# Substitutions in a nanobody against a PilZ domain-containing protein

The target, from a Bacillales PilZ domain-containing protein: MIQYGSEQVTQLRFMTFIPRLELRDDQWVDIELRMIVDQATPVPDGLIDLTALVICTHSGVIAQIVPLDEGCDCEFQFTSDEKEQIRAYIESAEIQTQIANLSIG

The starting nanobody: QLQLVESGGGLVQPGGSLRLSCEASGSTDGIVNTAWYRQAPGKQRELVAWIDSGGTTNYADSVKGRFTISRDNAKNTVYLQMNSLRPEDTAIYYCAAVEGRDWKDKWHWGKGTPVTVSS

The site includes target Met15, Thr16 and Ile36 on strands, and Asp38 and Gln39 in a loop. The nanobody meets it with framework residues and its three binding loops, CDR1 to CDR3. Numbering is sequential along each chain and follows no antibody scheme.

Nothing here is measured in a lab: structures and outcomes alike are computer predictions. Each mutant is compared with the working design, the best so far.

## Asn33Leu

Problem: Binder Asn33, in CDR1, lies against target Met15 and hydrogen-bonds to Thr16. Is binding lost with Asn33Leu?

Solution: No, predicted binding improves, and this becomes the working design. Leucine contacts target Met15 and Ile36. A medium-sized hydrophobic side chain probably suits this greasy pair, outweighing the lost hydrogen bond and some contacts lost by binder Trp50 and Asp105.

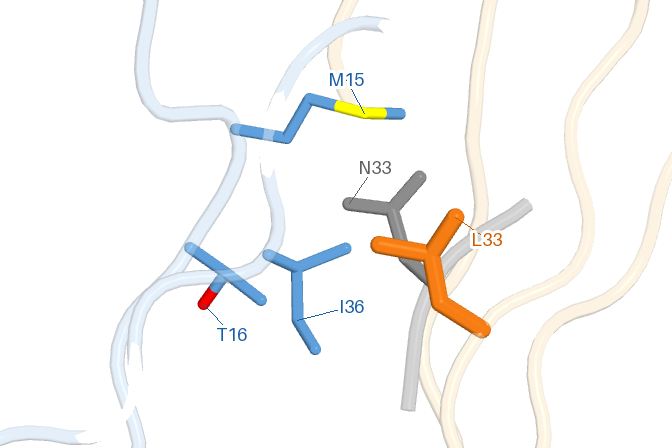
Asn33Leu, with the old side chain gray, the new one orange, and target Met15, Thr16 and Ile36 blue. These views use one predicted model apiece and draw its polar contacts as dashes; a bond that most other predictions lack is treated as absent in the text.

## Trp107His

Problem: Binder Trp107, in CDR3, rests on target Met15, Ile36 and Gln39. What is the expected binding outcome of Trp107His?

Solution: Binding is likely much impaired. No reliable bound arrangement emerges, perhaps because the smaller, more polar ring cannot span those residues.

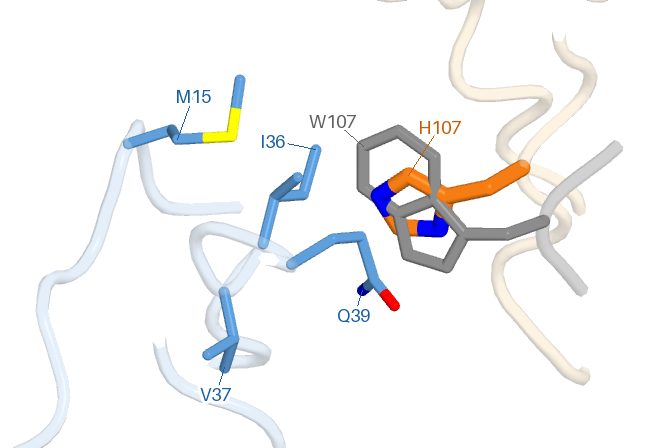
Trp107His beside target Met15, Ile36 and Gln39.

## Trp103Asp

Problem: Binder Trp103, in CDR3, hydrogen-bonds through its backbone to target Arg34. Does Trp103Asp make the association less stable?

Solution: Yes, predicted stability falls. Aspartate only grazes target Arg34 and Asp49, although binder Arg101 gains a backbone hydrogen bond to target Arg34 and binder Leu33 reaches target Thr16. Trading an aromatic ring for a charge near another acid may be the cost.

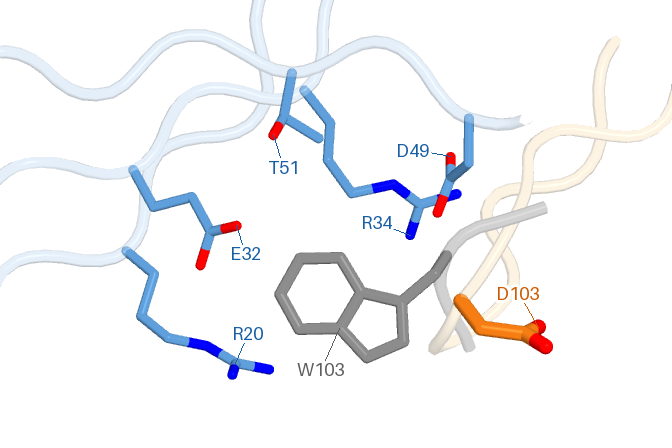
Trp103Asp with target Arg20, Arg34 and Asp49.

## Asp102Glu

Problem: Binder Asp102, in CDR3, has no lasting target contact. Does Asp102Glu strengthen or weaken the complex?

Solution: Neither, by prediction, so Asp102 stays. Glutamate also finds no consistent partner, which probably explains the indifference.

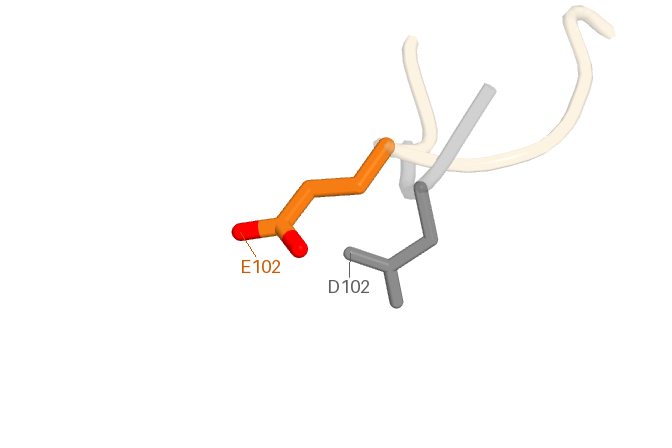
Asp102Glu, with no target residue near enough to draw.

## Trp107Tyr

Problem: Binder Trp107 spans target Met15, Ile36 and Gln39. Is binding lost with Trp107Tyr?

Solution: Yes, predicted binding declines sharply. Tyrosine keeps target Gln39 and hydrogen-bonds to the Val37 backbone, but leaves Met15 and Ile36. The nanobody shifts, setting its Trp103 against target Val43 and Leu50, and its Asp102 near the like-charged target Asp49. The new contacts apparently cannot replace tryptophan's hydrophobic coverage.

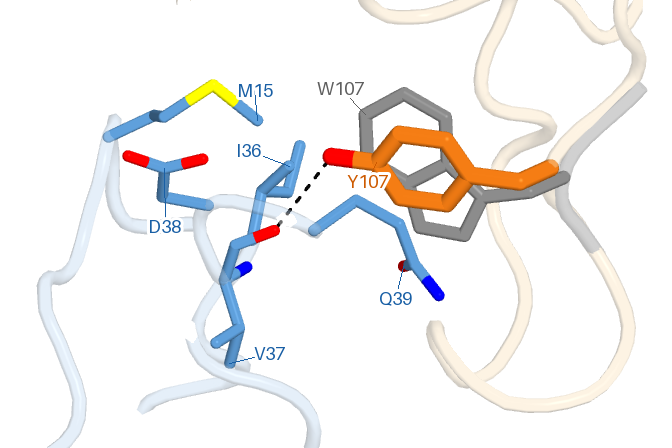
Trp107Tyr with target Met15, Ile36, Val37 and Gln39.

## Trp107Asn

Problem: Trp107Asn puts a short amide where the binder's ring meets target Met15, Ile36 and Gln39. How is binding expected to compare?

Solution: It is likely far poorer. The mutant cannot be placed with confidence, and asparagine is plausibly too small and polar for this patch.

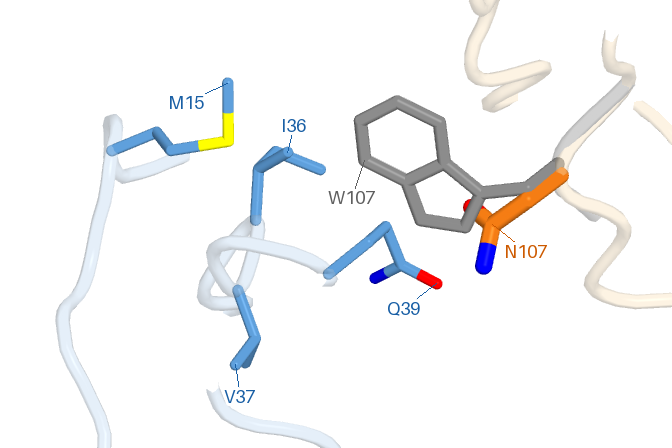
Trp107Asn laid onto the working design's pose, by target Met15, Ile36 and Gln39.

## Trp107Gln

Problem: Trp107Gln offers the same target residues, Met15, Ile36 and Gln39, a longer amide. Does it destabilize the association?

Solution: Yes, the modelled association is much less stable, with no dependable geometry. Extra reach seems a poor substitute for a broad, flat ring.

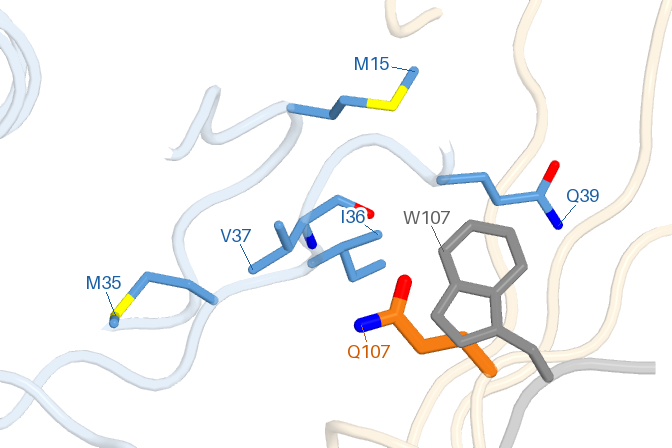
Trp107Gln near target Met15, Ile36 and Gln39.

## Ala35Tyr

Problem: Binder Ala35, in CDR1, just brushes target Met15. Does Ala35Tyr strengthen or weaken the complex?

Solution: It greatly weakens the predicted complex. No convincing placement is found, possibly because the interface has no room here for a ring.

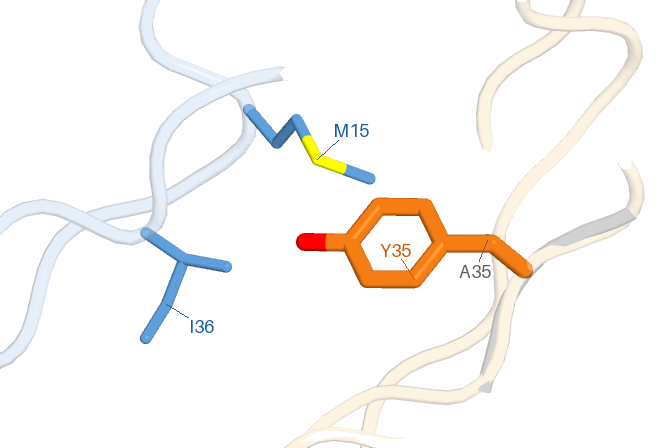
Ala35Tyr laid onto the working design's pose, by target Met15 and Ile36.

## Leu33Trp

Problem: Binder Leu33 sits against target Met15 and Ile36. Is binding lost with Leu33Trp?

Solution: Yes, computed binding drops steeply, leaving the contacts uncertain. Tryptophan is hydrophobic but probably too bulky for leucine's space.

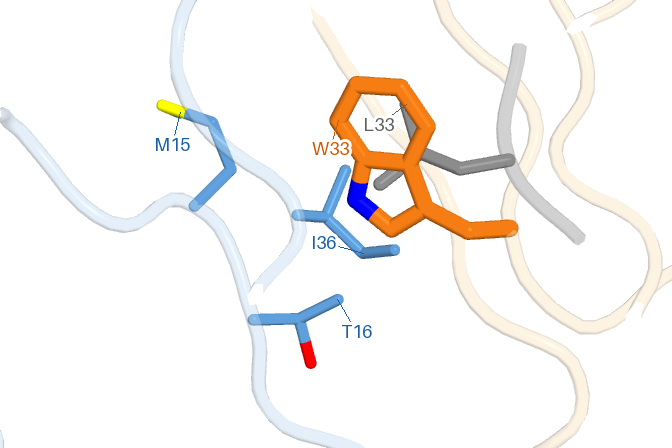
Leu33Trp with target Met15, Thr16 and Ile36.

## Trp103Phe

Problem: Binder Trp103 makes a backbone hydrogen bond to target Arg34. What is expected of Trp103Phe?

Solution: Binding is likely comparable, and Trp103 stays. Phenylalanine holds no persistent target contact, so the contacts do not explain why it is tolerated better than aspartate.

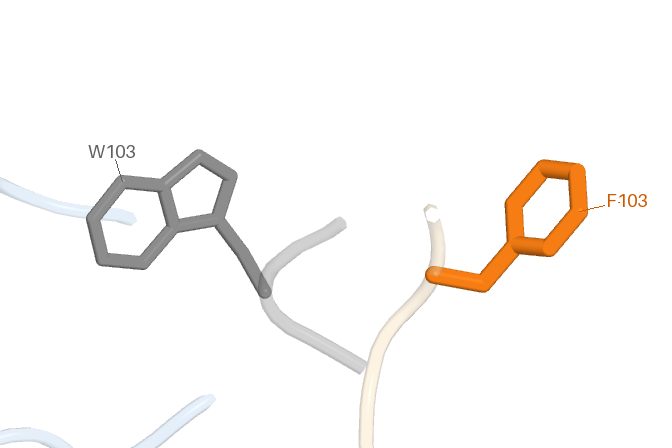
Trp103Phe, with the old binder laid onto the new pose and no target residue near enough to draw.

## Trp107Asp

Problem: Trp107Asp replaces the binder's ring on target Met15, Ile36 and Gln39 with an acid. Does the association become less stable?

Solution: Yes, far less stable in the prediction, with no trustworthy arrangement. Aspartate presumably sacrifices the packing and adds a charge that is costly to bury.

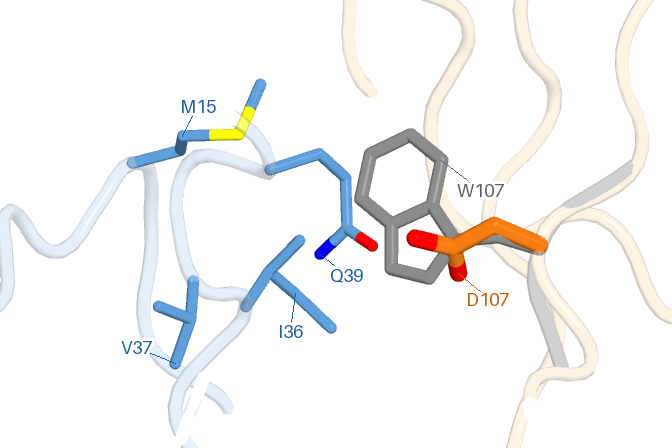
Trp107Asp laid onto the working design's pose, by target Met15, Ile36 and Gln39.

## Leu33Phe

Problem: Binder Leu33 touches target Met15 and Ile36. Does Leu33Phe strengthen or weaken the complex?

Solution: It weakens the modelled complex severely. Phenylalanine touches target Met15, Thr16 and Ile36, and binder Trp103 reaches target Arg20. However, binder Trp107 loses target Met15, and binder Leu47 loses target Asp38. The larger ring seems to make its contacts at its neighbours' expense.

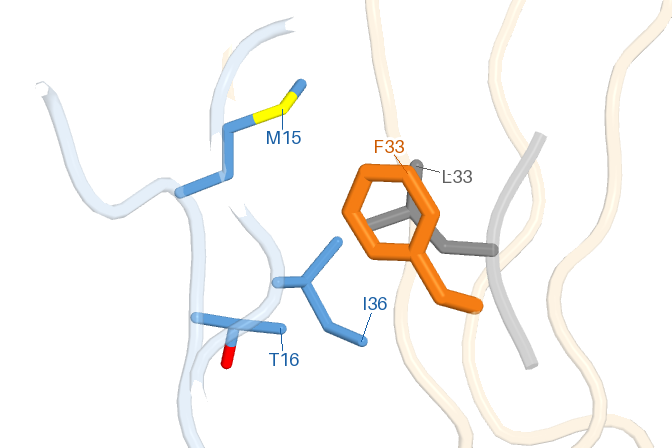
Leu33Phe with target Met15, Thr16 and Ile36.

## Trp50Ile

Problem: Binder Trp50, in CDR2, covers target Met15 and Thr16. Is binding lost with Trp50Ile?

Solution: Yes, predicted binding falls heavily, and no clear binding mode remains. Isoleucine is nonpolar too, which suggests that the ring's size and shape matter.

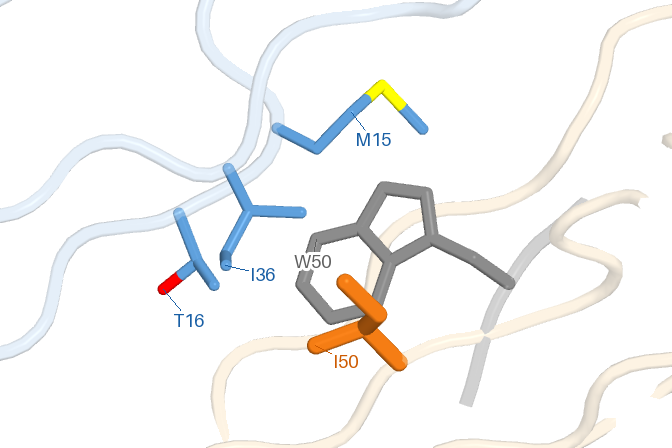
Trp50Ile near target Met15, Thr16 and Ile36.

## Lys104Arg

Problem: Binder Lys104, in CDR3, skims target Asp49. What binding outcome is expected of Lys104Arg?

Solution: It is likely similar to the working design, which keeps lysine. Arginine preserves the charge and leans on target Ile48, apparently to little effect.

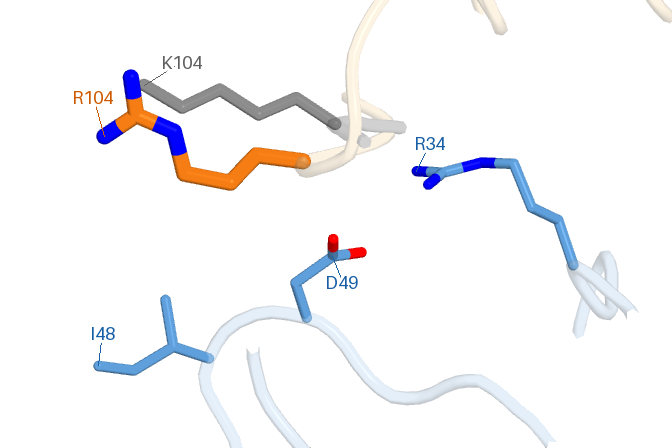
Lys104Arg with target Arg34, Ile48 and Asp49.

## Asp105Glu

Problem: Binder Asp105, in CDR3, makes only glancing contact with target Met35 and Ile36. Does Asp105Glu make the association less stable?

Solution: No, predicted stability rises, and Glu105 joins Leu33 in the working design. Glutamate forms a salt bridge with target Arg34 and rests on Ile36. Binder Trp103 gains target Pro19 and Arg20, and binder Leu33 gains target Thr16. The extra carbon probably supplies enough useful reach to offset the nearby negative charge of target Asp49.

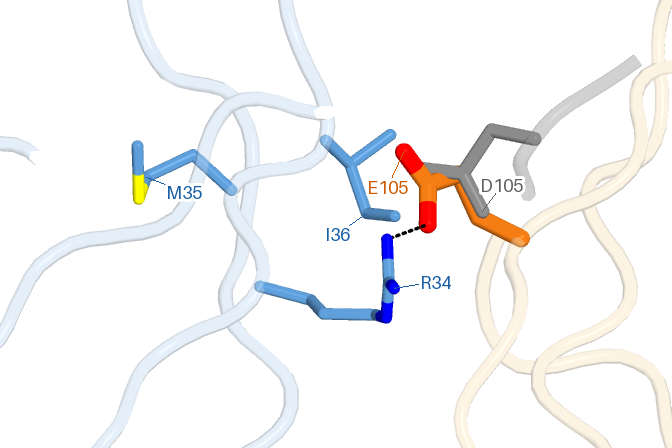
Asp105Glu with target Arg34, Met35 and Ile36.

## Leu33Asp

Problem: Binder Leu33 now contacts target Met15 and Thr16. Does Leu33Asp strengthen or weaken the complex?

Solution: It is predicted to weaken it greatly, and no credible placement results. A charged group is probably unwelcome against the nonpolar methionine.

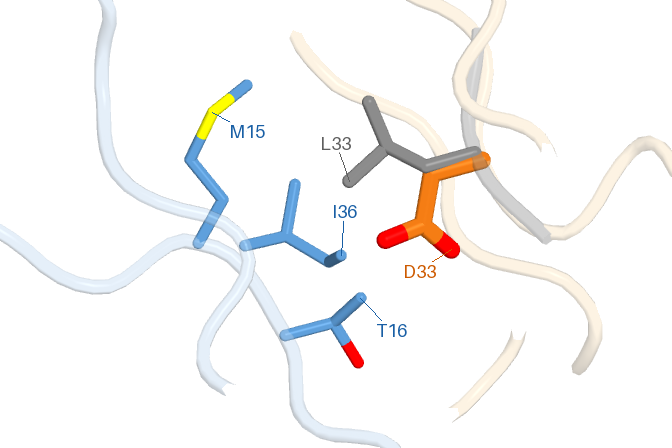
Leu33Asp laid onto the working design's pose, by target Met15, Thr16 and Ile36.

## Trp103Phe alongside Glu105

Problem: Binder Trp103 now nestles among target Ile18, Pro19, Arg20, Glu32, Leu33 and Arg34, keeping its backbone hydrogen bond. Is binding lost with Trp103Phe here?

Solution: No, predicted binding is preserved, and Trp103 stays. Phenylalanine keeps the bond and most of the packing, exchanging target Pro19 for Thr51, while binder Glu105 loses its salt bridge. Either ring seems able to cover this surface.

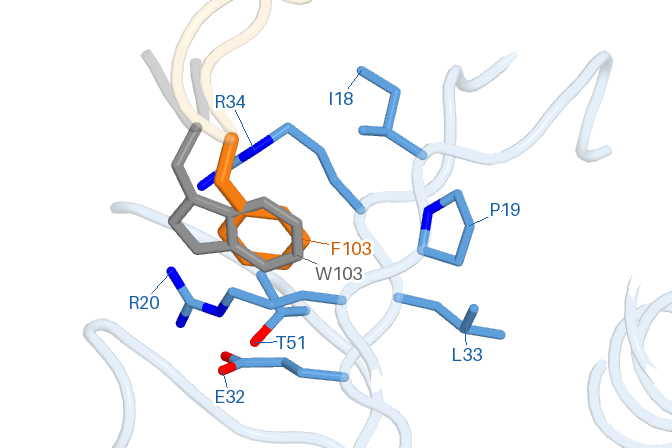
Trp103Phe among target Ile18, Arg20, Glu32, Leu33, Arg34 and Thr51.

## Gly100Tyr

Problem: Binder Gly100, in CDR3, scarcely reaches target Ile18. What is the expected binding outcome of Gly100Tyr?

Solution: Binding is likely improved, and the substitution is kept. Tyrosine lies against target Ile18 and Arg34, probably filling space that glycine leaves empty.

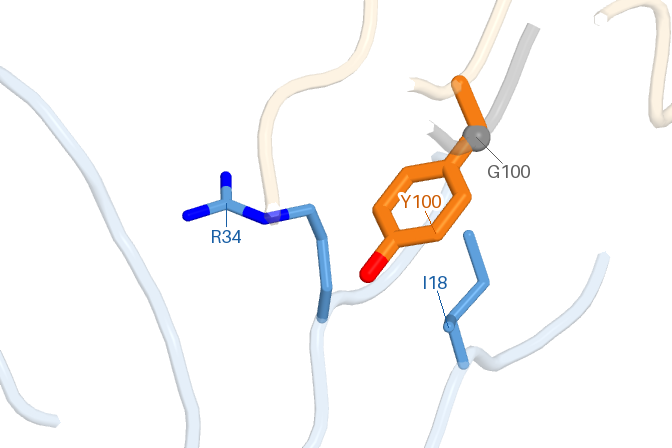
Gly100Tyr with target Ile18 and Arg34.

## Asn33Leu, Gly100Tyr and Asp105Glu together

The best design carries these three substitutions and is predicted to bind far better than the start, with a confidently modelled interface.

Its sequence: QLQLVESGGGLVQPGGSLRLSCEASGSTDGIVLTAWYRQAPGKQRELVAWIDSGGTTNYADSVKGRFTISRDNAKNTVYLQMNSLRPEDTAIYYCAAVEYRDWKEKWHWGKGTPVTVSS

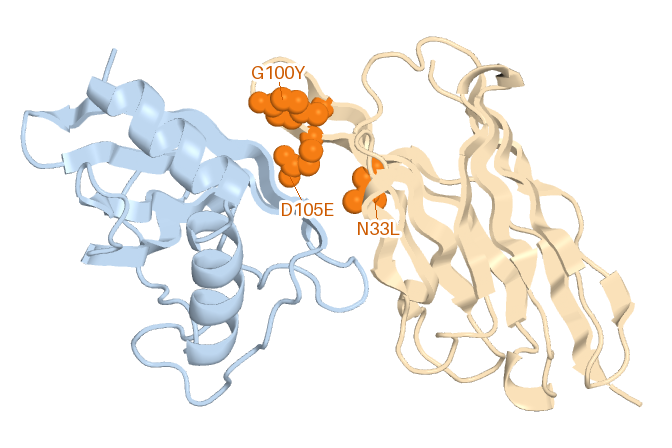
The whole final complex, with the target pale blue, the binder pale orange and the substituted side chains as orange spheres.

## What this target wants

The predictions favor closely fitted hydrophobic packing around target Met15 and Ile36, with tryptophan at binder positions 50 and 107, leucine at 33 and a small residue at 35. Binder Val98 also contacts target Ile36, and framework Tyr37, Leu47 and Trp109 meet the target's Asp38–Gln39 loop, though these four positions are untested.

Around target Ile18 and Arg34, the predictions favor tyrosine at binder position 100, tryptophan or phenylalanine at 103, and glutamate at 105, long enough to reach the arginine. Charge-preserving substitutions at 102 and 104 make little difference.

They disfavor smaller replacements for binder Trp50 or Trp107, aromatic bulk at 33 or 35, and aspartate at 33, 103 or 107.